User: The target is Primase C-terminal 2 domain-containing protein: MADDIFTTLDWSEPPKDMSKPLQALWWLKKGEFRVGPEWEKAHNIVQAMEGVQQFDWVHALMHWIEADMGNADYWYRRAGKRRATASVSAEWEHIAAALSEVTKH

The starting nanobody, numbered sequentially rather than by an antibody scheme, is: QLQLVESGGGLVQAGGSMRLSCAASGTNPRIIFGWHRQAPGKQRELVAKIFEEYTLYDDSVKGRFTISRDNTKNTVYLQMNSLKVEDTAVYYCAAFDISRPDERYWGQGTQVTVSS

Computed backbone of the complex, before any changes:
């Protein structure tokens, strides 16, 4: 699951068998952690299930990407998570690893 | 295009159970389903949502209500247990496509009445 994120970023869309929170992370990395069309696609995913931990955790990172730390802190609290790293790219890797471990058949 | 038809409502005693069904046509994997309710004189409020295996519940129904989906029948269910008089409302099935969040679809509603 996490390996697909790293090997498929040249595709126009994420692998369909990724969980929705992982698909959101795929978009953020494809968009190079910048606000833009890829960020908006991730946002459509995470806002669909506000209140579900995995979605809220990615939502927090998305507000960090746009430098809205007030909202980022809000979504970290909603997800029951804390900022674990010093950079967006490292935080992305942290979240991706954690969500890949939670994803089960 | 996406059409939703609710069924299963009616009259039930407090403490009882009821199962609502929502038959959907024109669904796809991006569709999120939910149940909302509107009590007399109140605003319509979210009860539960389902997207793939992910579910979300309003706090007032957690532990009593269960949303589920049968993909082979394109049907969404709301199992309501331990019903209370304050659960009395018209229940609406709702859906939207995550790629078109401004386009929401609603069923006609089904009345649930919980008597004491």
């Amino acid at each position: 699951m996490a390996d697909d994120i790293f090997t498929t970023l040249d595709w126009s869309e994420p692998p369909k068998d990724m969980s929705k929170p992982l698909q959101a992370l795929w978009w953020l990395k494809k968009g190079e952690f910048r606000v833009g069309p890829e960020w908006e696609k991730a946002h459509n995913i995470v806002q669909a299930m506000e209140g579900v931990q995995q979605f809220d955790w990615v939502h927090a990172l998305m507000h960090w990407i746009e430098a809205d730390m007030g909202n980022a802190d809000y979504w970290y609290r909603r997800a029951g998570k804390r900022r674990a790293t010093a950079s967006v790219s490292a935080e992305w890797e942290h979240i991706a690893a954690a969500l890949s471990e939670v994803t089960k058949h | 295009q996406l059409q939703l038809v609710e069924s299963g409502g009616g009259l039930v005693q407090a403490g009882g159970s009821m199962r609502l069904s929502c038959a959907a046509s024109g669904t796809n994997p991006r569709i999120i389903f939910g149940w909302h309710r509107q009590a007399p004189g109140k605003q319509r409020e979210l009860v539960a949502k389902i997207f793939e295996e992910y579910t979300l519940y309003d706090d007032s129904v957690k532990g009593r209500f269960t949303i589920s989906r049968d993909n082979t029948k394109n049907t969404v269910y709301l199992q309501m247990n331990s019903l209370k008089v304050e659960d009395t409302a018209v229940y609406y099935c709702a859906a939207f496509d995550i790629s078109r969040p401004d386009e929401r679809y609603w069923g006609q509603g089904t009345q649930v009445t919980v008597s004491s």

Model: Every structure and binding effect described here comes from a prediction model, not from a laboratory measurement.

User: With I98N in CDR3, is binding to the target tightened or loosened?

Model: Seemingly neither, in the prediction. The binder's Ile98 rests against target Ile45, whereas asparagine meets target Ala48. Binder Tyr54 gains contact with target Met49, but binder Leu56 and Phe96 lose target Val52 and Ala48 respectively, and binder Arg30 nears the like-charged target Lys20. These shifts may cancel out. The starting design remains the baseline.

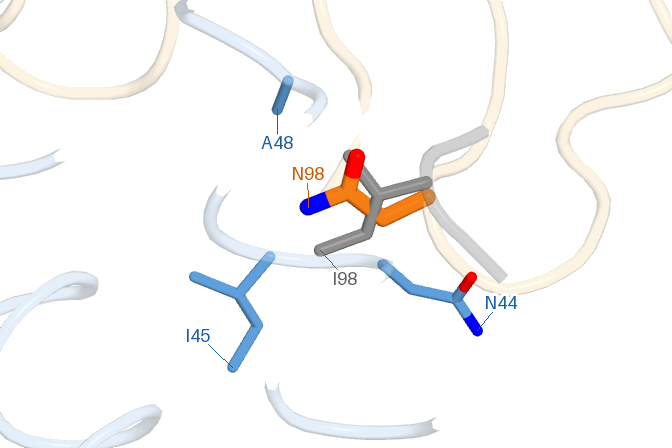
I98N is shown with the old side chain in gray, the new one in orange, and target Asn44, Ile45 and Ala48 in blue. The close-ups each come from a single predicted structure, whose polar contacts are dashed; some don't hold up in repeat predictions, and the text doesn't count them.

User: Would you expect K49V in CDR2 to help this binder engage the target?

Model: No, it is predicted to hinder engagement severely. The binder's Lys49 hydrogen-bonds to the backbone of target Ala48 and lies against target Met49. Valine is short and has no side-chain donor, which probably explains the loss, though the variant cannot be placed reliably on the target.

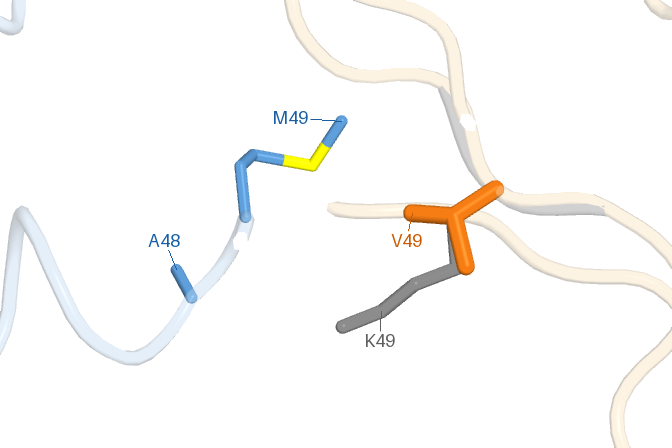
K49V is overlaid on the baseline's pose beside target Ala48 and Met49.

User: Would I32V in CDR1 be a step backward for this binder?

Model: No, a predicted step forward. The binder's Ile32 presses on target Ala48, which the smaller valine only grazes. Binder Pro29 gains a backbone hydrogen bond to target Lys20, although binder Phe96 loses target Ala48. Removing a little bulk may let CDR1 settle better. This becomes the baseline.

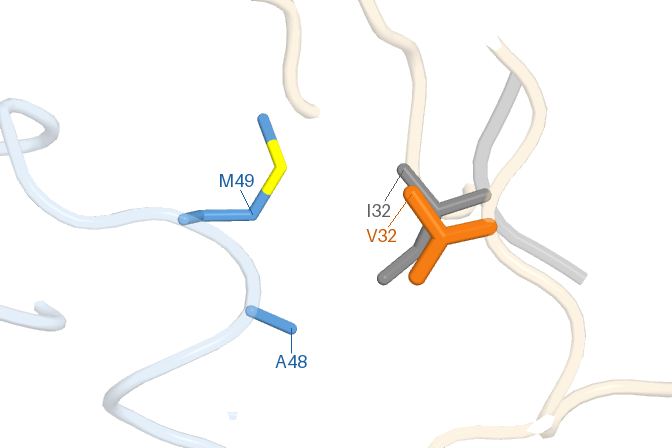
I32V is shown with target Ala48 and Met49.

User: Is the T55W variant, edited in CDR2, a stronger or weaker binder than the baseline?

Model: Neither, it is modelled about on par. The binder's Thr55 only brushes target Met49 and Val52. The much larger tryptophan reaches target His105, but that contact brings no evident benefit, so threonine stays.

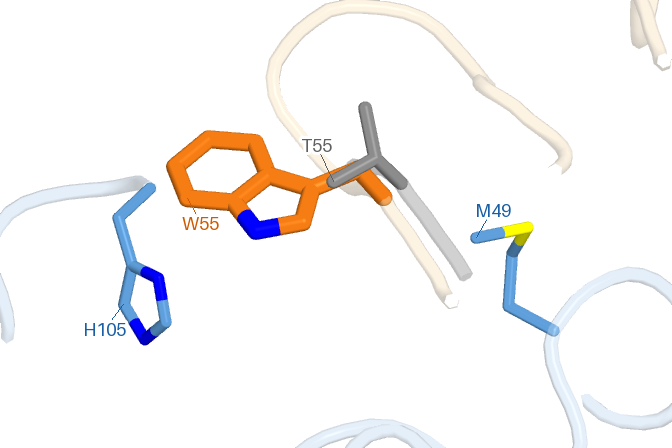
T55W is shown with target Met49 and His105.

User: With F51L in CDR2, is binding tightened or loosened?

Model: Tightened, by the look of the prediction. The binder's Phe51 contacts target Lys20, Ala48, Met49 and Phe55, and leucine keeps all but Ala48. Meanwhile, binder Phe96 regains target Ala48, and binder Ile98 adds target Lys20 and Ala48. A smaller hydrophobic side chain plausibly fills the same patch while leaving room for CDR3. The baseline is now I32V+F51L.

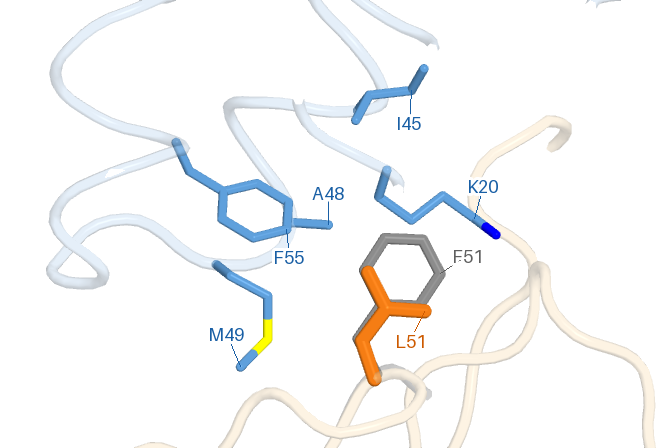
F51L is shown among target Lys20, Ile45, Ala48, Met49 and Phe55.

User: Would you expect L56A in CDR2 to help engagement?

Model: No, predicted engagement seems unaffected. The binder's Leu56 lies against Gly51 and Val52 in a target loop, while alanine only skims target Met49, Glu50 and Val52. That packing appears dispensable, but with nothing gained, leucine stays.

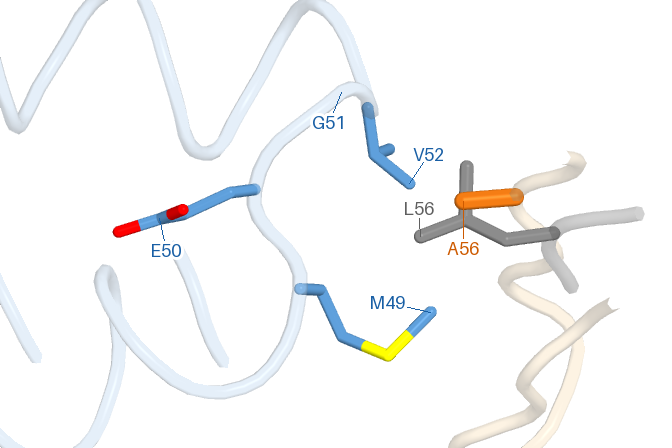
L56A is shown beside target Met49, Glu50, Gly51 and Val52.

User: Would T55S be a step backward?

Model: No, the prediction is more like standing still. Serine keeps the hydroxyl of binder Thr55 and the same faint contact with target Met49 and Val52, so the missing methyl seems unimportant. The baseline is unchanged.

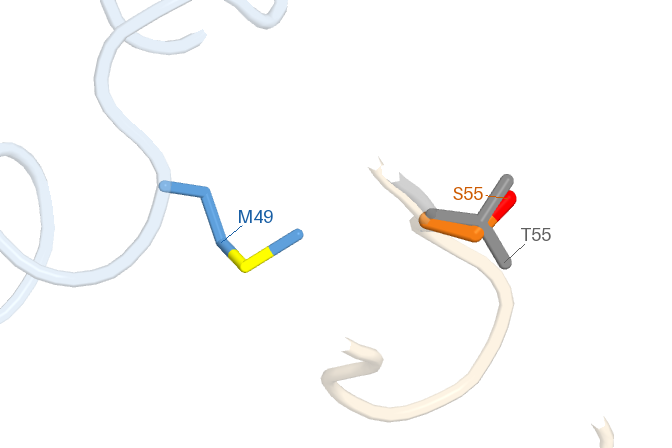
T55S is shown next to target Met49.

User: Is the P101F variant, edited in CDR3, stronger or weaker than the baseline?

Model: Weaker, as modelled. The binder's Pro101 sits against Asn44 on a target helix. Phenylalanine, despite its size, makes only glancing contact with target Asn44 and Gln47. Proline's compact ring may fit better there, or its rigidity may shape the loop. Proline stays.

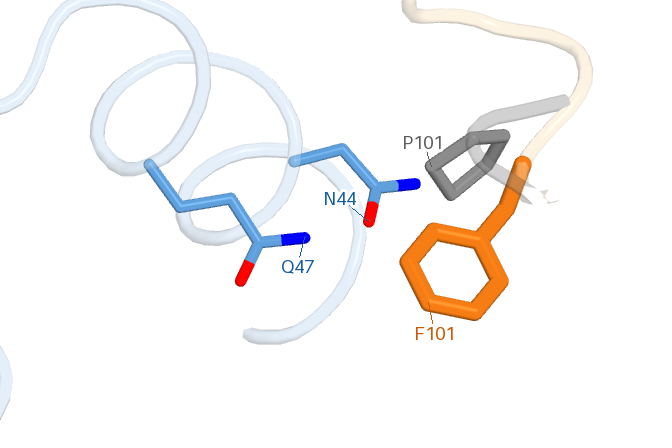
P101F is shown with target Asn44 and Gln47.

User: With R30N in CDR1, is binding tightened or loosened?

Model: Tightened, according to the prediction. The binder's Arg30 hardly meets target Lys20, and both are positively charged. Neutral asparagine forms a hydrogen bond with that lysine, so the edit probably trades repulsion for attraction. It joins I32V+F51L in the baseline.

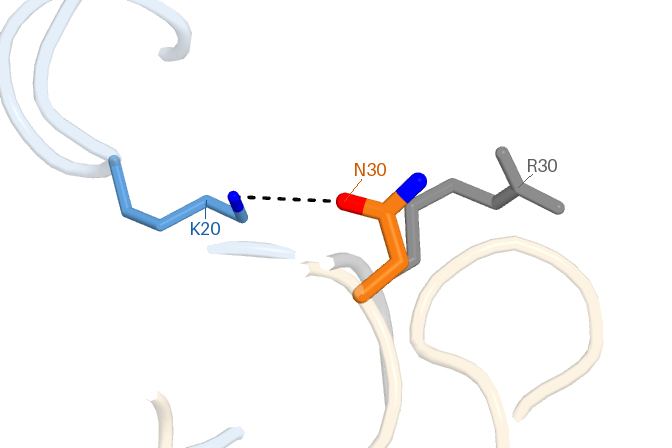
R30N is shown beside target Lys20.

User: Would you expect E53H in CDR2 to help the binder engage?

Model: No, computed engagement seems unaffected. Neither glutamate nor histidine at binder position 53 makes lasting contact with the target, which may be why removing the negative charge matters little. The edit is not kept.

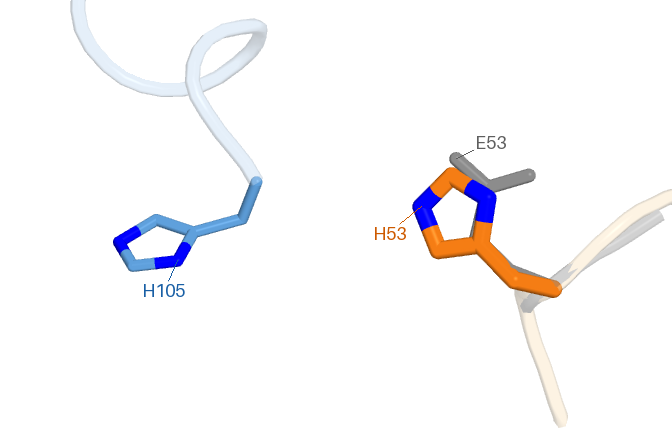
E53H is shown with target His105.

User: Would I98T be a step backward for this binder?

Model: Yes, predicted binding worsens. In this baseline, binder Ile98 nestles against target Lys20, Asn44, Ile45 and Ala48, while the smaller, polar threonine only brushes Asn44 and Ala48. Binder Glu52 gains a hydrogen bond to the backbone of target Lys20, and binder Tyr54 reaches target Ser19, apparently without compensating. I98N may have been tolerated earlier because Ile98 then had less packing to lose. Isoleucine stays.

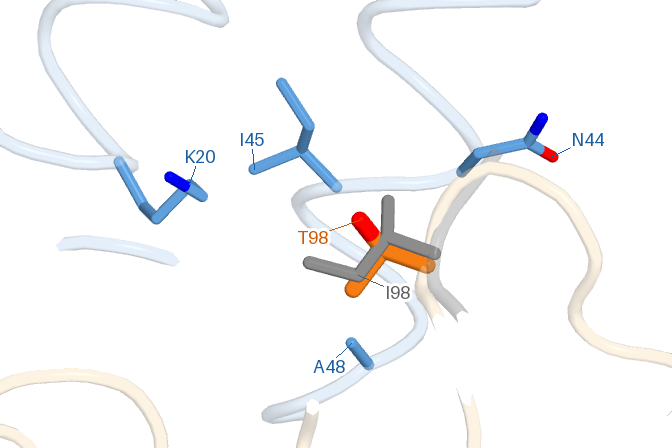
I98T is shown among target Lys20, Asn44, Ile45 and Ala48.

User: Is the V32I variant a stronger or weaker binder than the baseline?

Model: Weaker, the model predicts. The binder's Val32 lightly touches target Ala48 and Met49. Restored isoleucine presses on Ala48, and binder Phe96 loses its contact there. Since the favorable I32V also cost that Phe96 contact, crowding by isoleucine is the likelier explanation for both results. Valine stays.

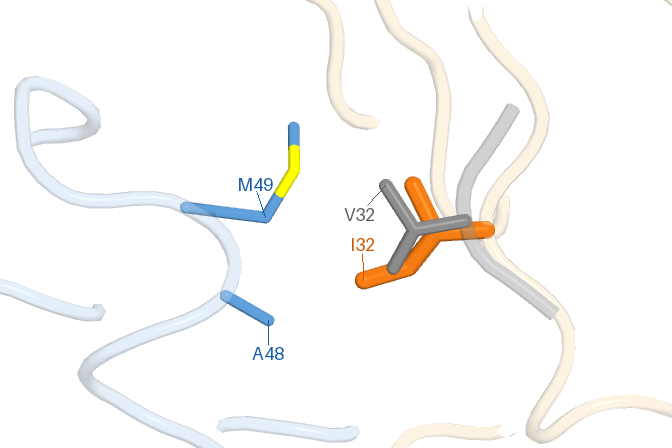
V32I is shown with target Ala48 and Met49.

User: With L51T, is binding tightened or loosened?

Model: Greatly loosened, by the look of the model. The binder's Leu51 spans target Lys20, Met49 and Phe55, but threonine retains only Met49. The salt bridge from binder Glu52 to target Lys20 also disappears. Although leucine improves on phenylalanine, threonine is probably too short and polar for this patch, and it is dropped.

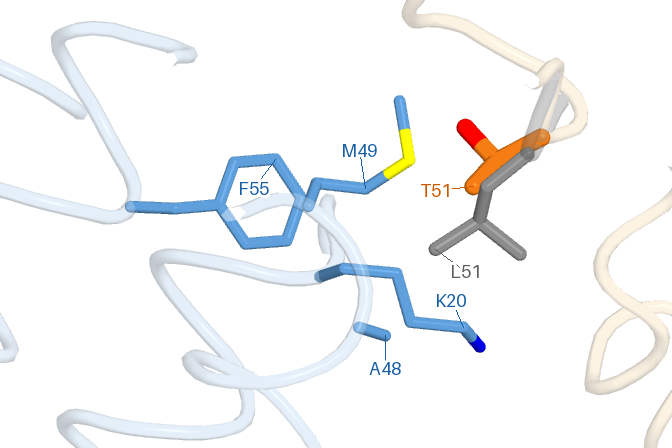
L51T is shown among target Lys20, Ala48, Met49 and Phe55.

User: Would you expect Y54F in CDR2 to help engagement?

Model: No, modelled engagement stays much the same. The binder's Tyr54 rests on target Pro21 and Phe55. Phenylalanine keeps both and adds target Ser19 and Gln54 without evident benefit. The hydroxyl seems unnecessary, though the baseline keeps tyrosine.

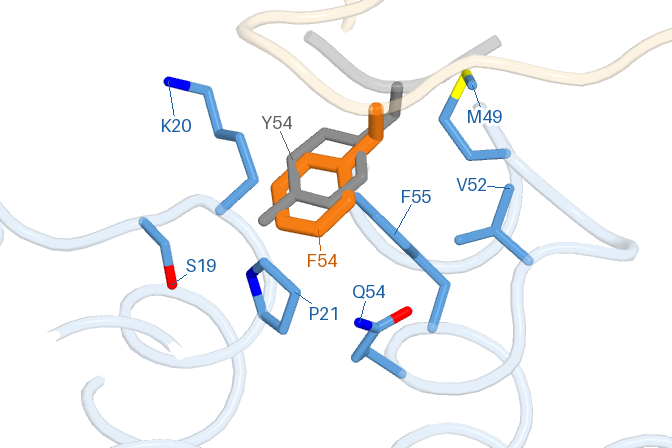
Y54F is shown with target residues including Ser19, Pro21, Gln54 and Phe55.

User: Would Y54H be a step backward?

Model: No, it is predicted to stand still. Histidine's smaller, more polar ring meets target Pro21 and Phe55 just as binder Tyr54 does, suggesting that the kind of ring matters little. The baseline holds.

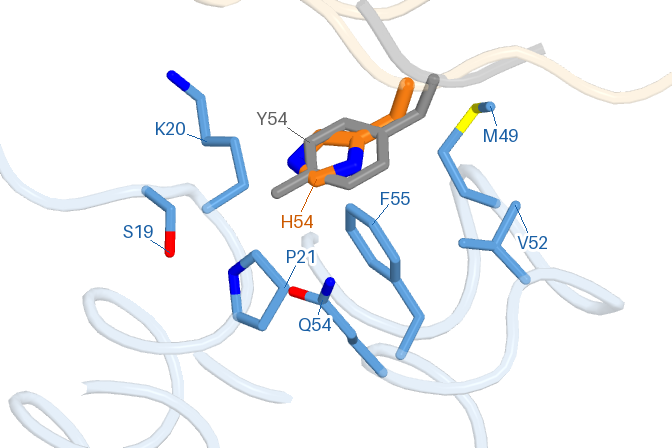
Y54H is shown with target residues including Pro21 and Phe55.

User: Is the I31T variant, edited in CDR1, stronger or weaker than the baseline?

Model: Neither, its computed binding is about on par. Binder position 31 has no persistent target contact as isoleucine or threonine, so the added polarity probably has little to act on. The edit is set aside.

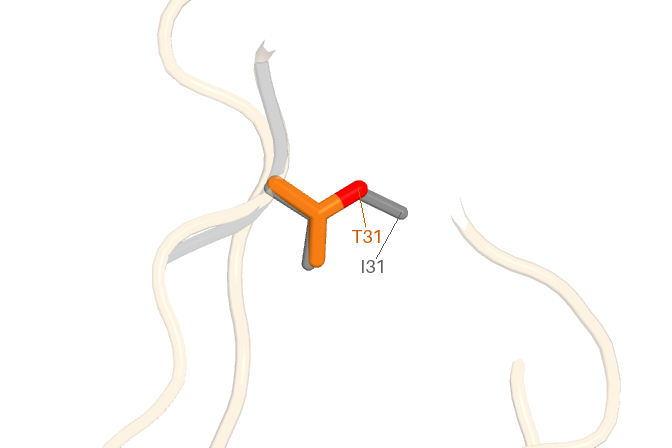
I31T is shown with no target residue near enough to draw.

User: With T55M, is binding tightened or loosened?

Model: Seemingly neither, as modelled. Methionine is longer and more hydrophobic than binder Thr55, yet it too only skims target Met49 and Val52. Together with serine and tryptophan, it suggests a permissive position at the interface's edge. Threonine stays.

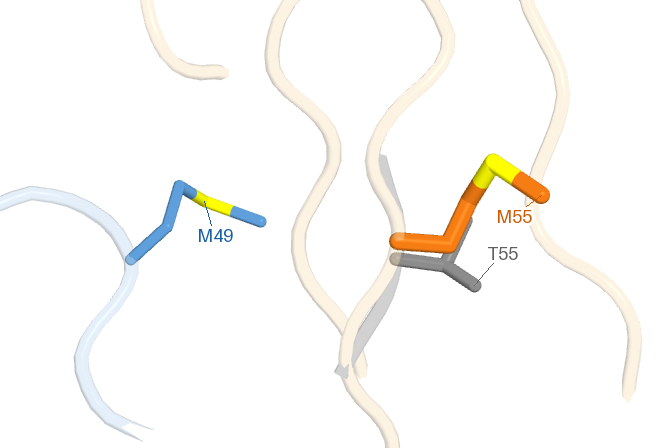
T55M is shown next to target Met49.

User: Would you expect Y54L to help this binder engage the target?

Model: No, the prediction shows little change. Replacing binder Tyr54 with leucine gives up target Pro21 but keeps target Phe55. Every residue tried here retains that Phe55 contact, so an aromatic ring appears optional. The edit is not carried forward.

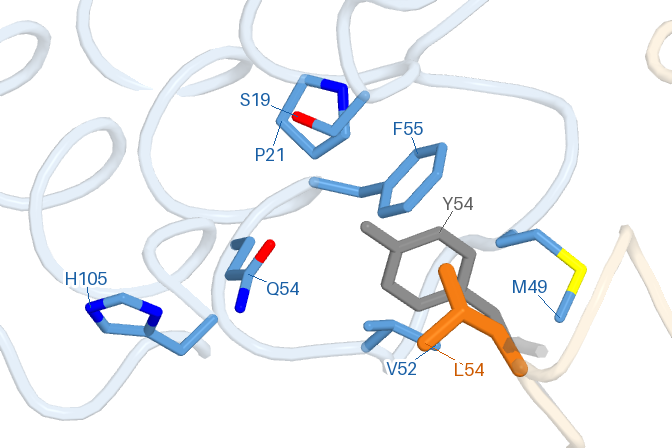
Y54L is shown with target residues including Pro21, Val52 and Phe55.

User: Would I98V be a step backward?

Model: No, more like standing still in the model. Valine meets the same target residues as binder Ile98, namely Lys20, Asn44, Ile45 and Ala48, but only lightly. Binder Glu52 gains a hydrogen bond to the backbone of target Lys20. The similarly sized threonine brings that bond too and fares worse, so nonpolar character probably matters in this baseline. Isoleucine stays.

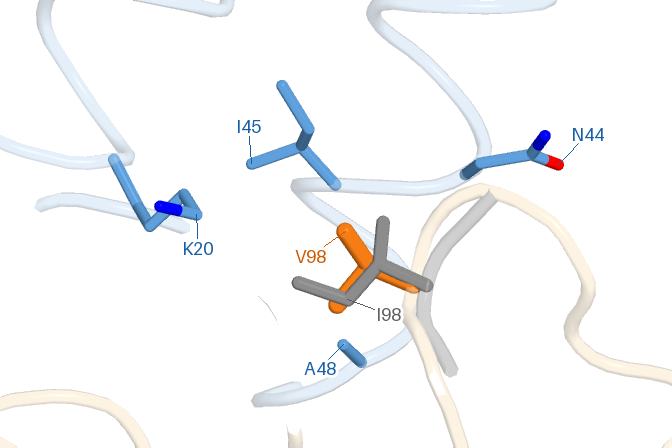
I98V is shown among target Lys20, Asn44, Ile45 and Ala48.

User: Which design is best overall?

Model: R30N+I32V+F51L is predicted to bind far better than the start, with a confidently modelled interface. Its sequence is: QLQLVESGGGLVQAGGSMRLSCAASGTNPNIVFGWHRQAPGKQRELVAKILEEYTLYDDSVKGRFTISRDNTKNTVYLQMNSLKVEDTAVYYCAAFDISRPDERYWGQGTQVTVSS

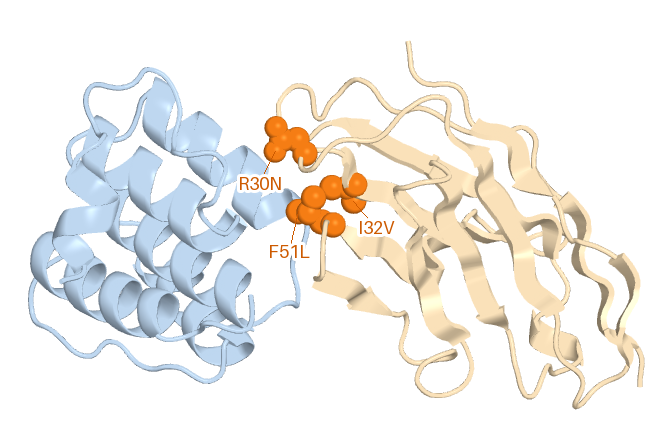
The whole final complex is shown with the target in pale blue, the binder in pale orange, and side chains that differ from the start as orange spheres.

User: What does this target want from a binder?

Model: Around target Lys20, the predictions favor hydrogen-bond partners and opposite charge, supplied by the binder's Pro29 backbone, Asn30 and Glu52. At target Ala48 and Met49, they favor the reach and hydrogen-bond donor of binder Lys49.

They also favor nonpolar side chains of the right size: a small valine at binder position 32, leucine at 51 against target Lys20, Met49 and Phe55, and isoleucine or valine at 98 along the target helix from Asn44 to Ala48. Binder Pro101 and Phe96 rest on that same helix, though Phe96 is never varied. Binder position 54 accepts several rings or leucine against target Phe55, while binder positions 31, 53, 55 and 56 tolerate the edits tried.

On the binder, the predictions argue against arginine at 30, extra bulk at 32, phenylalanine at 51 or 101, and threonine at 98. The largest predicted losses come from replacing Lys49 with valine or Leu51 with threonine.